# Shaping a minibinder against histone H1

A tyrosine on a helix of the target offers a binder both an aromatic ring to pack against and a hydroxyl to hydrogen-bond with. The target is the H15 domain of histone H1 from Euphorbia esula, and the binder is a helical miniprotein of 83 residues. Every structure and effect here is predicted, and none comes from a binding measurement.

Target sequence: SHPSFFEMISDAISTLKERTGSSQYAINKFVEDKHKQLPSNFRKLLLFHLKKLVASGKLVKVKNSFKLPS

Starting design: NNLKKKKAKRIIKEMKKFVEKFAKLIGDPKMADILSDELDVVEPEDVEDMVEGQFDVMLKKAKDPKVKKEIKKARKEMRKEMQ

Here is the predicted structure of the unmutated complex.
Amino acid sequence: SHPSFFEMISDAISTLKERTGSSQYAINKFVEDKHKQLPSNFRKLLLFHLKKLVASGKLVKVKNSFKLPS
Amino acid sequence: NNLKKKKAKRIIKEMKKFVEKFAKLIGDPKMADILSDELDVVEPEDVEDMVEGQFDVMLKKAKDPKVKKEIKKARKEMRKEMQ
């Protein structure tokens, strides 16, 4: 089992603390390194959830990186 | 439309070649696995942003100046194809 995608993505962004935001690659690698029981299609699901969270305003996309809203 | 999908398929195919090449030069096969999977699931309208972001990742990971120069050359080539 694993936390929700929003929780895992939020943890990655807040832990990585990259000045310009976190890339999809960086978020993906962080989550895979921290959680060993992820679905086999995790990488596809991560892309889907990143897009959905940006569309709903729970994430902010800046160029090719993601930030939590202020 | 069909033209944008064909262009996206060409760009994805070429980008996968660059990802494989530069992962070998950097020595990071996990990077190649993740980046290649991203290209497998990206929608046509998002391909250009994905490609630019992946070059940013590879440039950050490459430590050898000769490898960085090769990545920058490949990025210029891809930008021409995306025009």
């Amino acid at each position: 089992s694993h936390p929700s995608f929003f929780e895992m993505i939020s943890d990655a962004i807040s832990t990585l603390k990259e000045r310009t935001g976190s890339s999809q690659y960086a978020i993906n690698k962080f989550v895979e390194d921290k959680h060993k029981q992820l679905p086999s299609n995790f990488r596809k699901l991560l892309l889907f959830h990143l897009k959905k969270l940006v569309a709903s305003g729970k994430l902010v996309k800046v160029k090719n990186s993601f930030k939590l809203p202020s | 439309n069909n033209l944008k999908k064909k262009k996206a398929k060409r760009i994805i195919k070429e980008m996968k070649k660059f990802v494989e090449k530069f992962a070998k030069l950097i020595g990071d096969p996990k990077m190649a696995d993740i980046l290649s999977d991203e290209l497998d699931v990206v929608e046509p309208e998002d391909v250009e942003d994905m490609v630019e972001g992946q070059f940013d990742v590879m440039l950050k990971k490459a430590k050898d100046p000769k490898v960085k120069k090769e990545i920058k050359k490949a990025r210029k080539e891809m930008r021409k194809e995306m025009q």

That tyrosine, Tyr25, starts out surrounded by binder residues from helices 2 and 3. Each round mutates the best design so far and is compared with it.

## Round 1

Q: Binder Ile34 lies against target Tyr25, Asn28, Lys29 and Arg43. Binder Asp37 salt-bridges that arginine, Lys61 hydrogen-bonds the tyrosine, and Asp49 is peripheral. What do I34Y, D37Q, D49N and K61V do?

A: Computed binding goes down sharply, leaving no reliable pose. Disturbing two of the tyrosine's partners at once may be responsible.

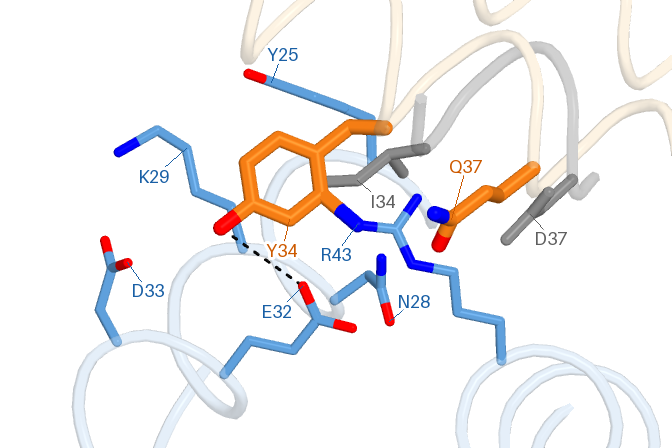
I34Y and D37Q, with old side chains gray, new ones orange, and target residues including Tyr25 and Arg43 blue. The close-ups each come from a single predicted structure, whose polar contacts are dashed; some don't hold up in repeat predictions, and the text doesn't count them.

## Round 2

Q: Binder Val41 rests on target Lys44 and Leu47, while binder Asp49 and Met50 only graze the surface. How do V41W, D49F and M50V fare?

A: The modelled interface deteriorates badly, and the binder cannot be placed with confidence. The added rings may be too bulky.

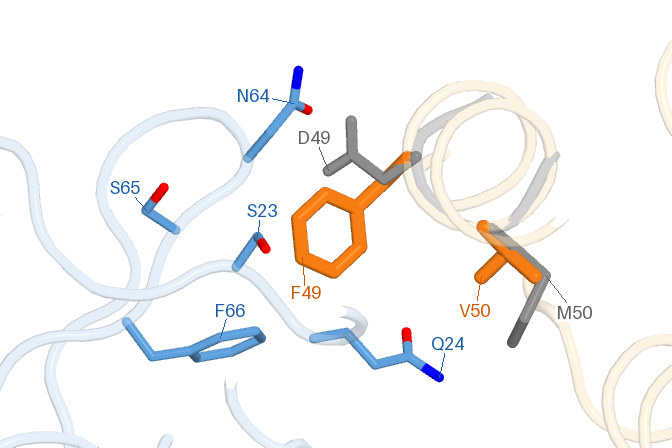
D49F and M50V near target Gln24, Asn64 and Phe66, with the previous binder overlaid.

## Round 3

Q: Binder Asp46 salt-bridges target Lys51, binder Val41 packs as before, and Glu43 and Glu52 sit at the binder's contact edge. What follows from V41E, E43Y, D46F and E52L?

A: Computed binding goes far down, with no dependable pose. Removing a charge pair while charging a nonpolar contact is a plausible cause.

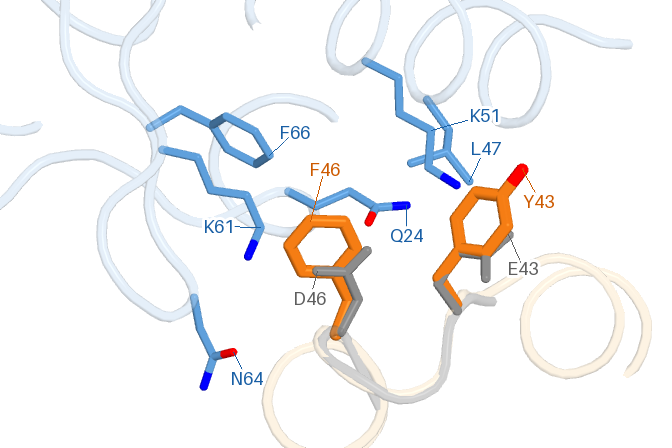
D46F and E43Y near target Leu47 and Lys51, with the previous binder overlaid.

## Round 4

Q: Binder Lys30 brushes target Glu32, Ile34 covers target Tyr25 and its neighbours, and Glu38 leans on target Gln24. What about K30R, I34M and E38Q?

A: Computed binding is about unchanged, so the starting design stays. Binder Met34 keeps the isoleucine's contacts, while Gln38 loosens. Binder Arg30 pairs with target Asp33 but approaches the positive target Lys29, effects that may cancel.

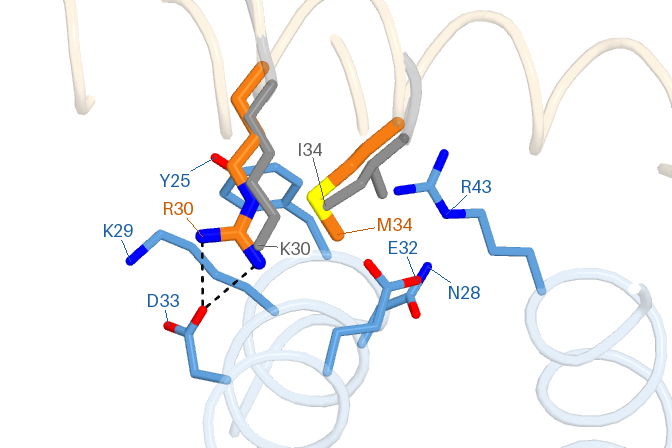
I34M and K30R beside target Tyr25, Lys29 and Asp33.

## Round 5

Q: Asp37, on binder helix 2, salt-bridges target Arg43, whereas binder Glu14 and Glu81 make no lasting contact. What happens with E14K, D37S and E81M?

A: The modelled interface improves, and all three mutations carry forward. Binder Ser37 hydrogen-bonds target Arg43, which now pairs with binder Asp33, and binder Glu38 bonds to target Tyr25's backbone. The small serine may let helix 2 settle differently, though the other mutations could contribute.

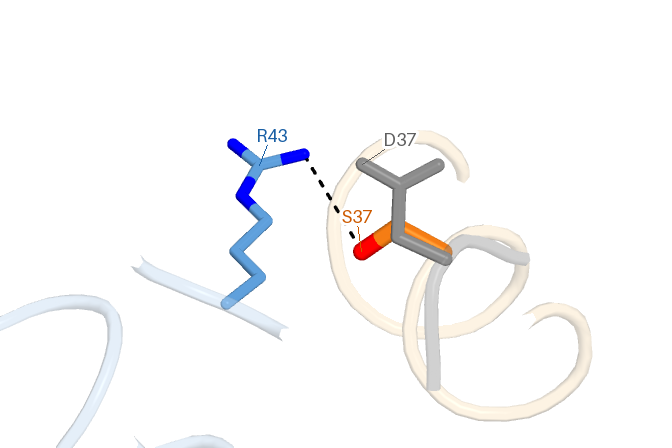
D37S beside target Arg43.

## Round 6

Q: Binder Glu38 touches target Gln24 and bonds to target Tyr25's backbone, while Leu25, on binder helix 1, has no stable contact. Where do L25K and E38Q lead?

A: Computed binding goes up slightly, and both are kept. Binder Gln38 bonds to target Gln24's backbone and binder Glu45 pairs with target Lys51, but binder Lys61 loses its hydrogen bond to the tyrosine. These trades do not clearly explain the gain.

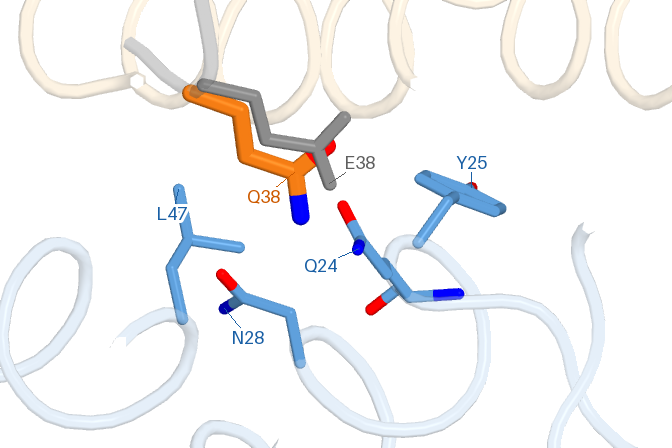
E38Q among target Gln24, Tyr25 and Asn28.

## Round 7

Q: Binder Met31 and Ile34 press against target Tyr25, and binder Asp33 holds target Arg43 through both backbone and charge. What do M31W, D33L and I34Q bring?

A: The modelled interface deteriorates severely, with no trustworthy pose. Reshaping the ring's nonpolar cover while removing the arginine's countercharge probably costs too much.

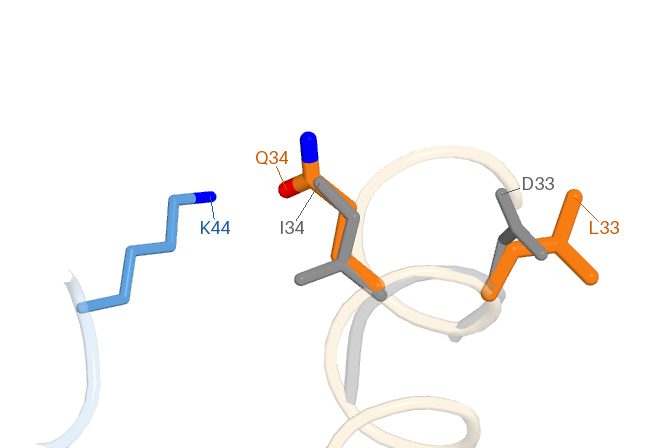
I34Q and D33L with target Lys44, the previous binder overlaid.

## Round 8

Q: Binder Lys30 now pairs with target Glu32, Gln38 bonds to target Gln24's backbone, and binder loop residue Glu43 has no regular partner. How do K30R, Q38E and E43D compare?

A: Computed binding stays roughly level, and nothing is kept. Binder Arg30 switches to target Asp33, Glu38 bonds to target Tyr25's backbone, and Asp43 pairs with target Lys51. Losing the bridge from binder Lys60 to target Glu18 may offset these.

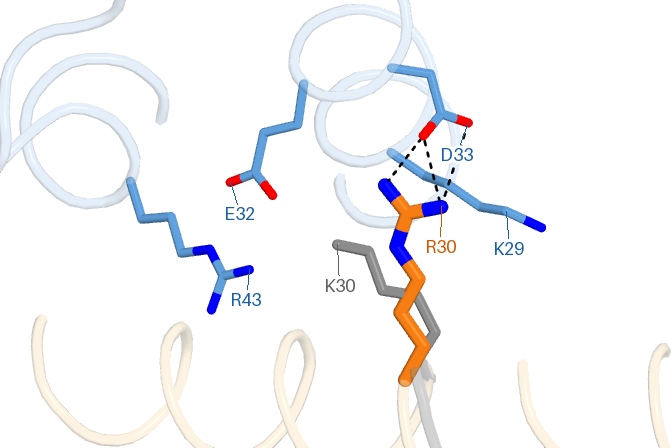
K30R near target Lys29, Glu32 and Asp33.

## Round 9

Q: Binder Val41 rests on target Lys44, and Gly53, on binder helix 3, skims target Asn64. What comes of V41N and G53E?

A: Computed binding goes down, although binder Asn41 retains the contact and Glu53 reaches target Ser23, Gln24, Tyr25 and Asn64. Polar groups shed water on entering an interface, and the new hydrogen bonds may not repay that cost.

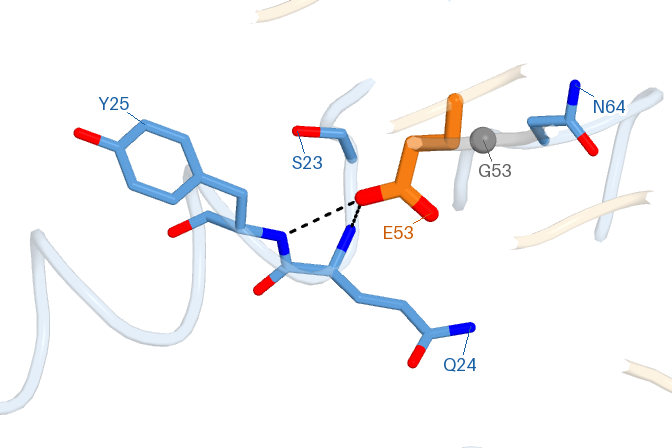
G53E beside target Ser23, Gln24, Tyr25 and Asn64.

## Round 10

Q: Binder Met50 lies against target Gln24 and Leu47, and binder Gln38 bonds to the former's backbone. What is the effect of Q38E and M50Q?

A: The modelled interface holds about steady, and neither is adopted. Binder Glu38 hydrogen-bonds target Asn28 and Tyr25's backbone, while binder Gln50 bonds to target Gln24. Polar contacts seem merely to replace the lost packing.

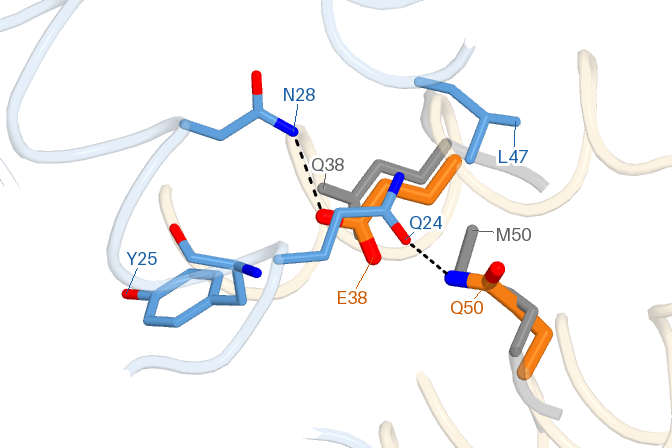
Q38E and M50Q among target Gln24, Tyr25, Asn28 and Leu47.

## Round 11

Q: Binder Leu35, Ser37, Gln38 and Lys60 meet target Tyr25, Arg43, Gln24 and Glu18, respectively. What results from L35I, S37Q, Q38T and K60R?

A: Computed binding hardly moves, so the best design so far stands. Binder Ile35 and Gln37 keep the same partners, Thr38 shifts to target Leu47, and Arg60 lets go of target Glu18. Extra packing may balance the lost salt bridges.

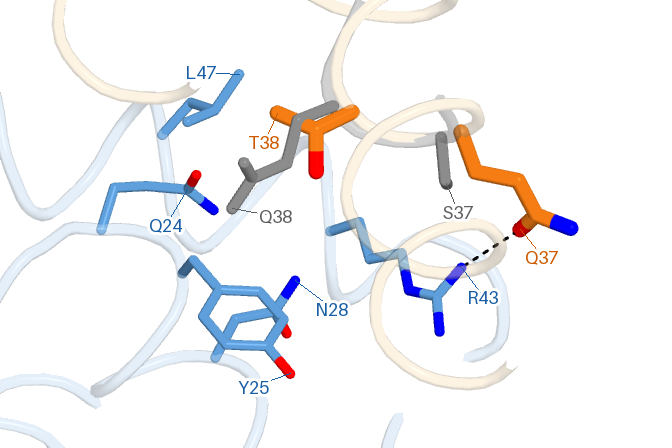
Q38T and S37Q near target Gln24, Arg43 and Leu47.

## Round 12

Q: Binder Gln38 and Met50 both contact target Gln24, while binder Val42 and Glu52 graze target Leu47 and Asn64, respectively. How do Q38L, V42Y, M50N and E52Y turn out?

A: The modelled interface deteriorates greatly, and the binder sits differently. Its Tyr42 nestles among target residues including Leu47, Leu50 and Phe66, and its Leu38 and Asn50 reach target Tyr25. These local contacts may come at the expense of the overall fit.

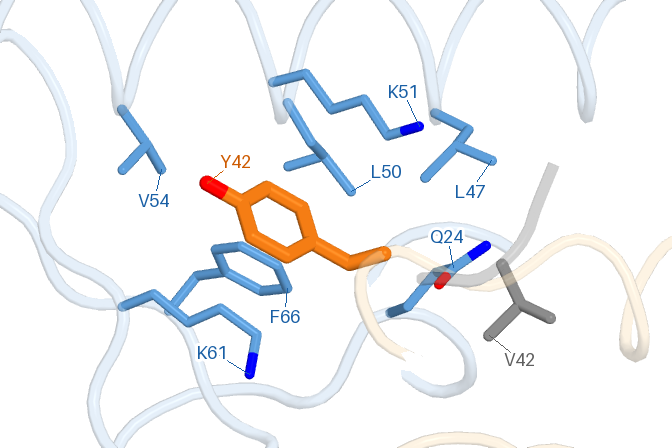
V42Y among target Leu47, Leu50 and Phe66, with the previous binder overlaid.

## Round 13

Q: Binder Lys30, Gln38 and Val41 contact target Glu32, Gln24 and Lys44, respectively, and binder Pro44 has no persistent partner. What do K30R, Q38E, V41L and P44V produce?

A: Computed binding goes up, and all four carry forward. Binder Leu41 spans target Arg43 and Lys44, Arg30 engages target Asp33 and Lys29's backbone, and binder Glu38 and Lys61 again hydrogen-bond target Tyr25. K30R and Q38E brought no gain in round 8, so leucine's longer nonpolar reach is a likely contributor, though P44V cannot be excluded.

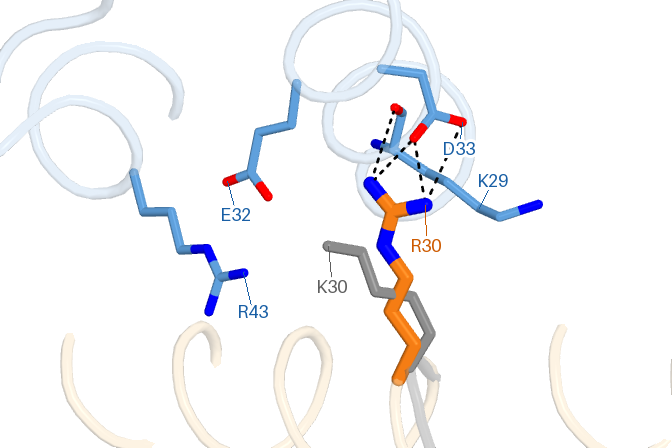
K30R beside target Lys29, Glu32, Asp33 and Arg43.

## Round 14

Q: Binder Glu38 bonds to target Tyr25's backbone, Leu41 covers target Arg43 and Lys44, and Gly53 skims target Asn64. What about E38M, L41N and G53Q?

A: The modelled interface deteriorates. Binder Met38 packs without the hydrogen bond, Asn41 reaches only target Lys44, and Gln53 bonds to target Gln24's backbone. As in round 9, polarity at binder position 41 or bulk at 53 could be responsible.

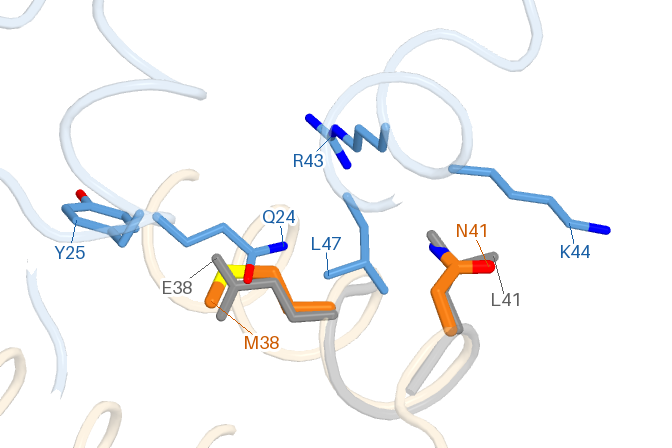
L41N and E38M near target Tyr25, Arg43 and Lys44.

## Round 15

Q: Binder Ser37 sits against target Arg43, while binder Met50 and Asp56 lightly touch target Gln24 and Asn64, respectively. What follows S37W, M50Y and D56S?

A: Computed binding goes down steeply, and no convincing pose emerges. The large aromatics may crowd the binder's helices off the surface.

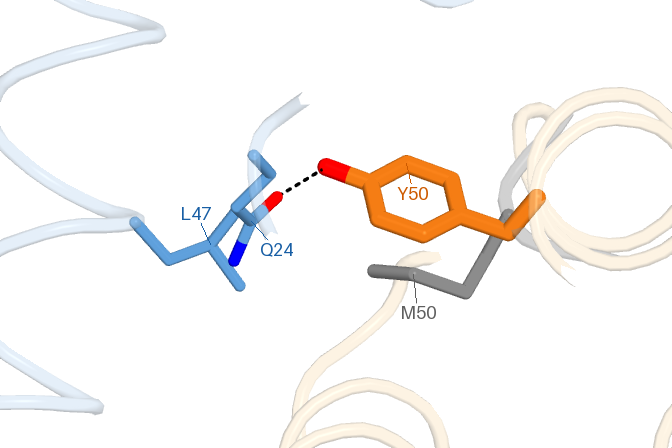
M50Y beside target Gln24 and Leu47.

## Round 16

Q: Binder Arg30 engages target Lys29 and Asp33, and binder Gly53 lies near target Asn64. How do R30D and G53N fare?

A: The modelled interface deteriorates markedly, even though binder Asp30 salt-bridges target Lys29 and Asn53 rests on target Asn64. Losing arginine's reach, or filling the space beside glycine, may explain it.

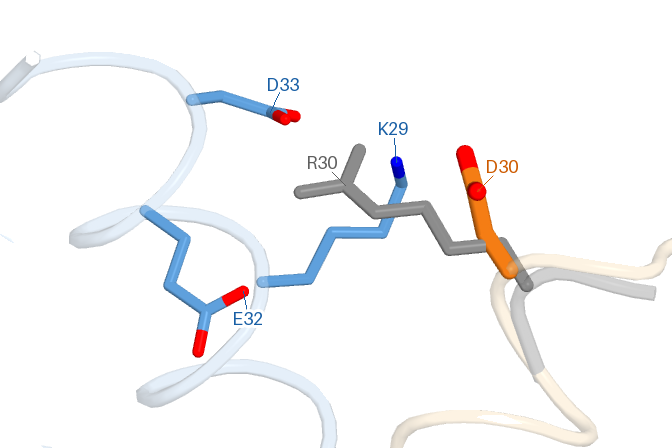
R30D near target Lys29, Glu32 and Asp33.

## What the target wants

The overall best comes from round 13, with a confidently modelled interface and predicted binding far above the start. It carries E14K, L25K, K30R, D37S, V41L, P44V and E81M.

Final design: NNLKKKKAKRIIKKMKKFVEKFAKKIGDPRMADILSSELDLVEVEDVEDMVEGQFDVMLKKAKDPKVKKEIKKARKEMRKMMQ

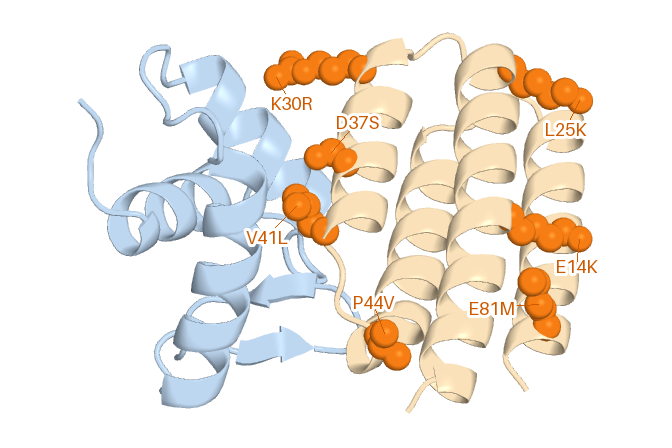
The final complex, target pale blue and binder pale orange, with side chains that differ from the start as orange spheres.

The predictions favor surrounding target Tyr25 with the binder's nonpolar Met31, Ile34, Leu35 and Val57, plus hydrogen bonds from binder Lys61 and Glu38, although glutamine also serves at 38. Around target Arg43, they favor an acid at binder position 33, a small polar residue at 37 and leucine at 41. At the edges, binder Arg30, Asp46 and Lys60 complement the charges of target Asp33, Lys51 and Glu18.

They disfavor new bulky aromatics on the binder's contact face, polar residues at 41 and larger polar replacements for Gly53. Each of these appears only alongside other mutations, so its individual cost remains an inference.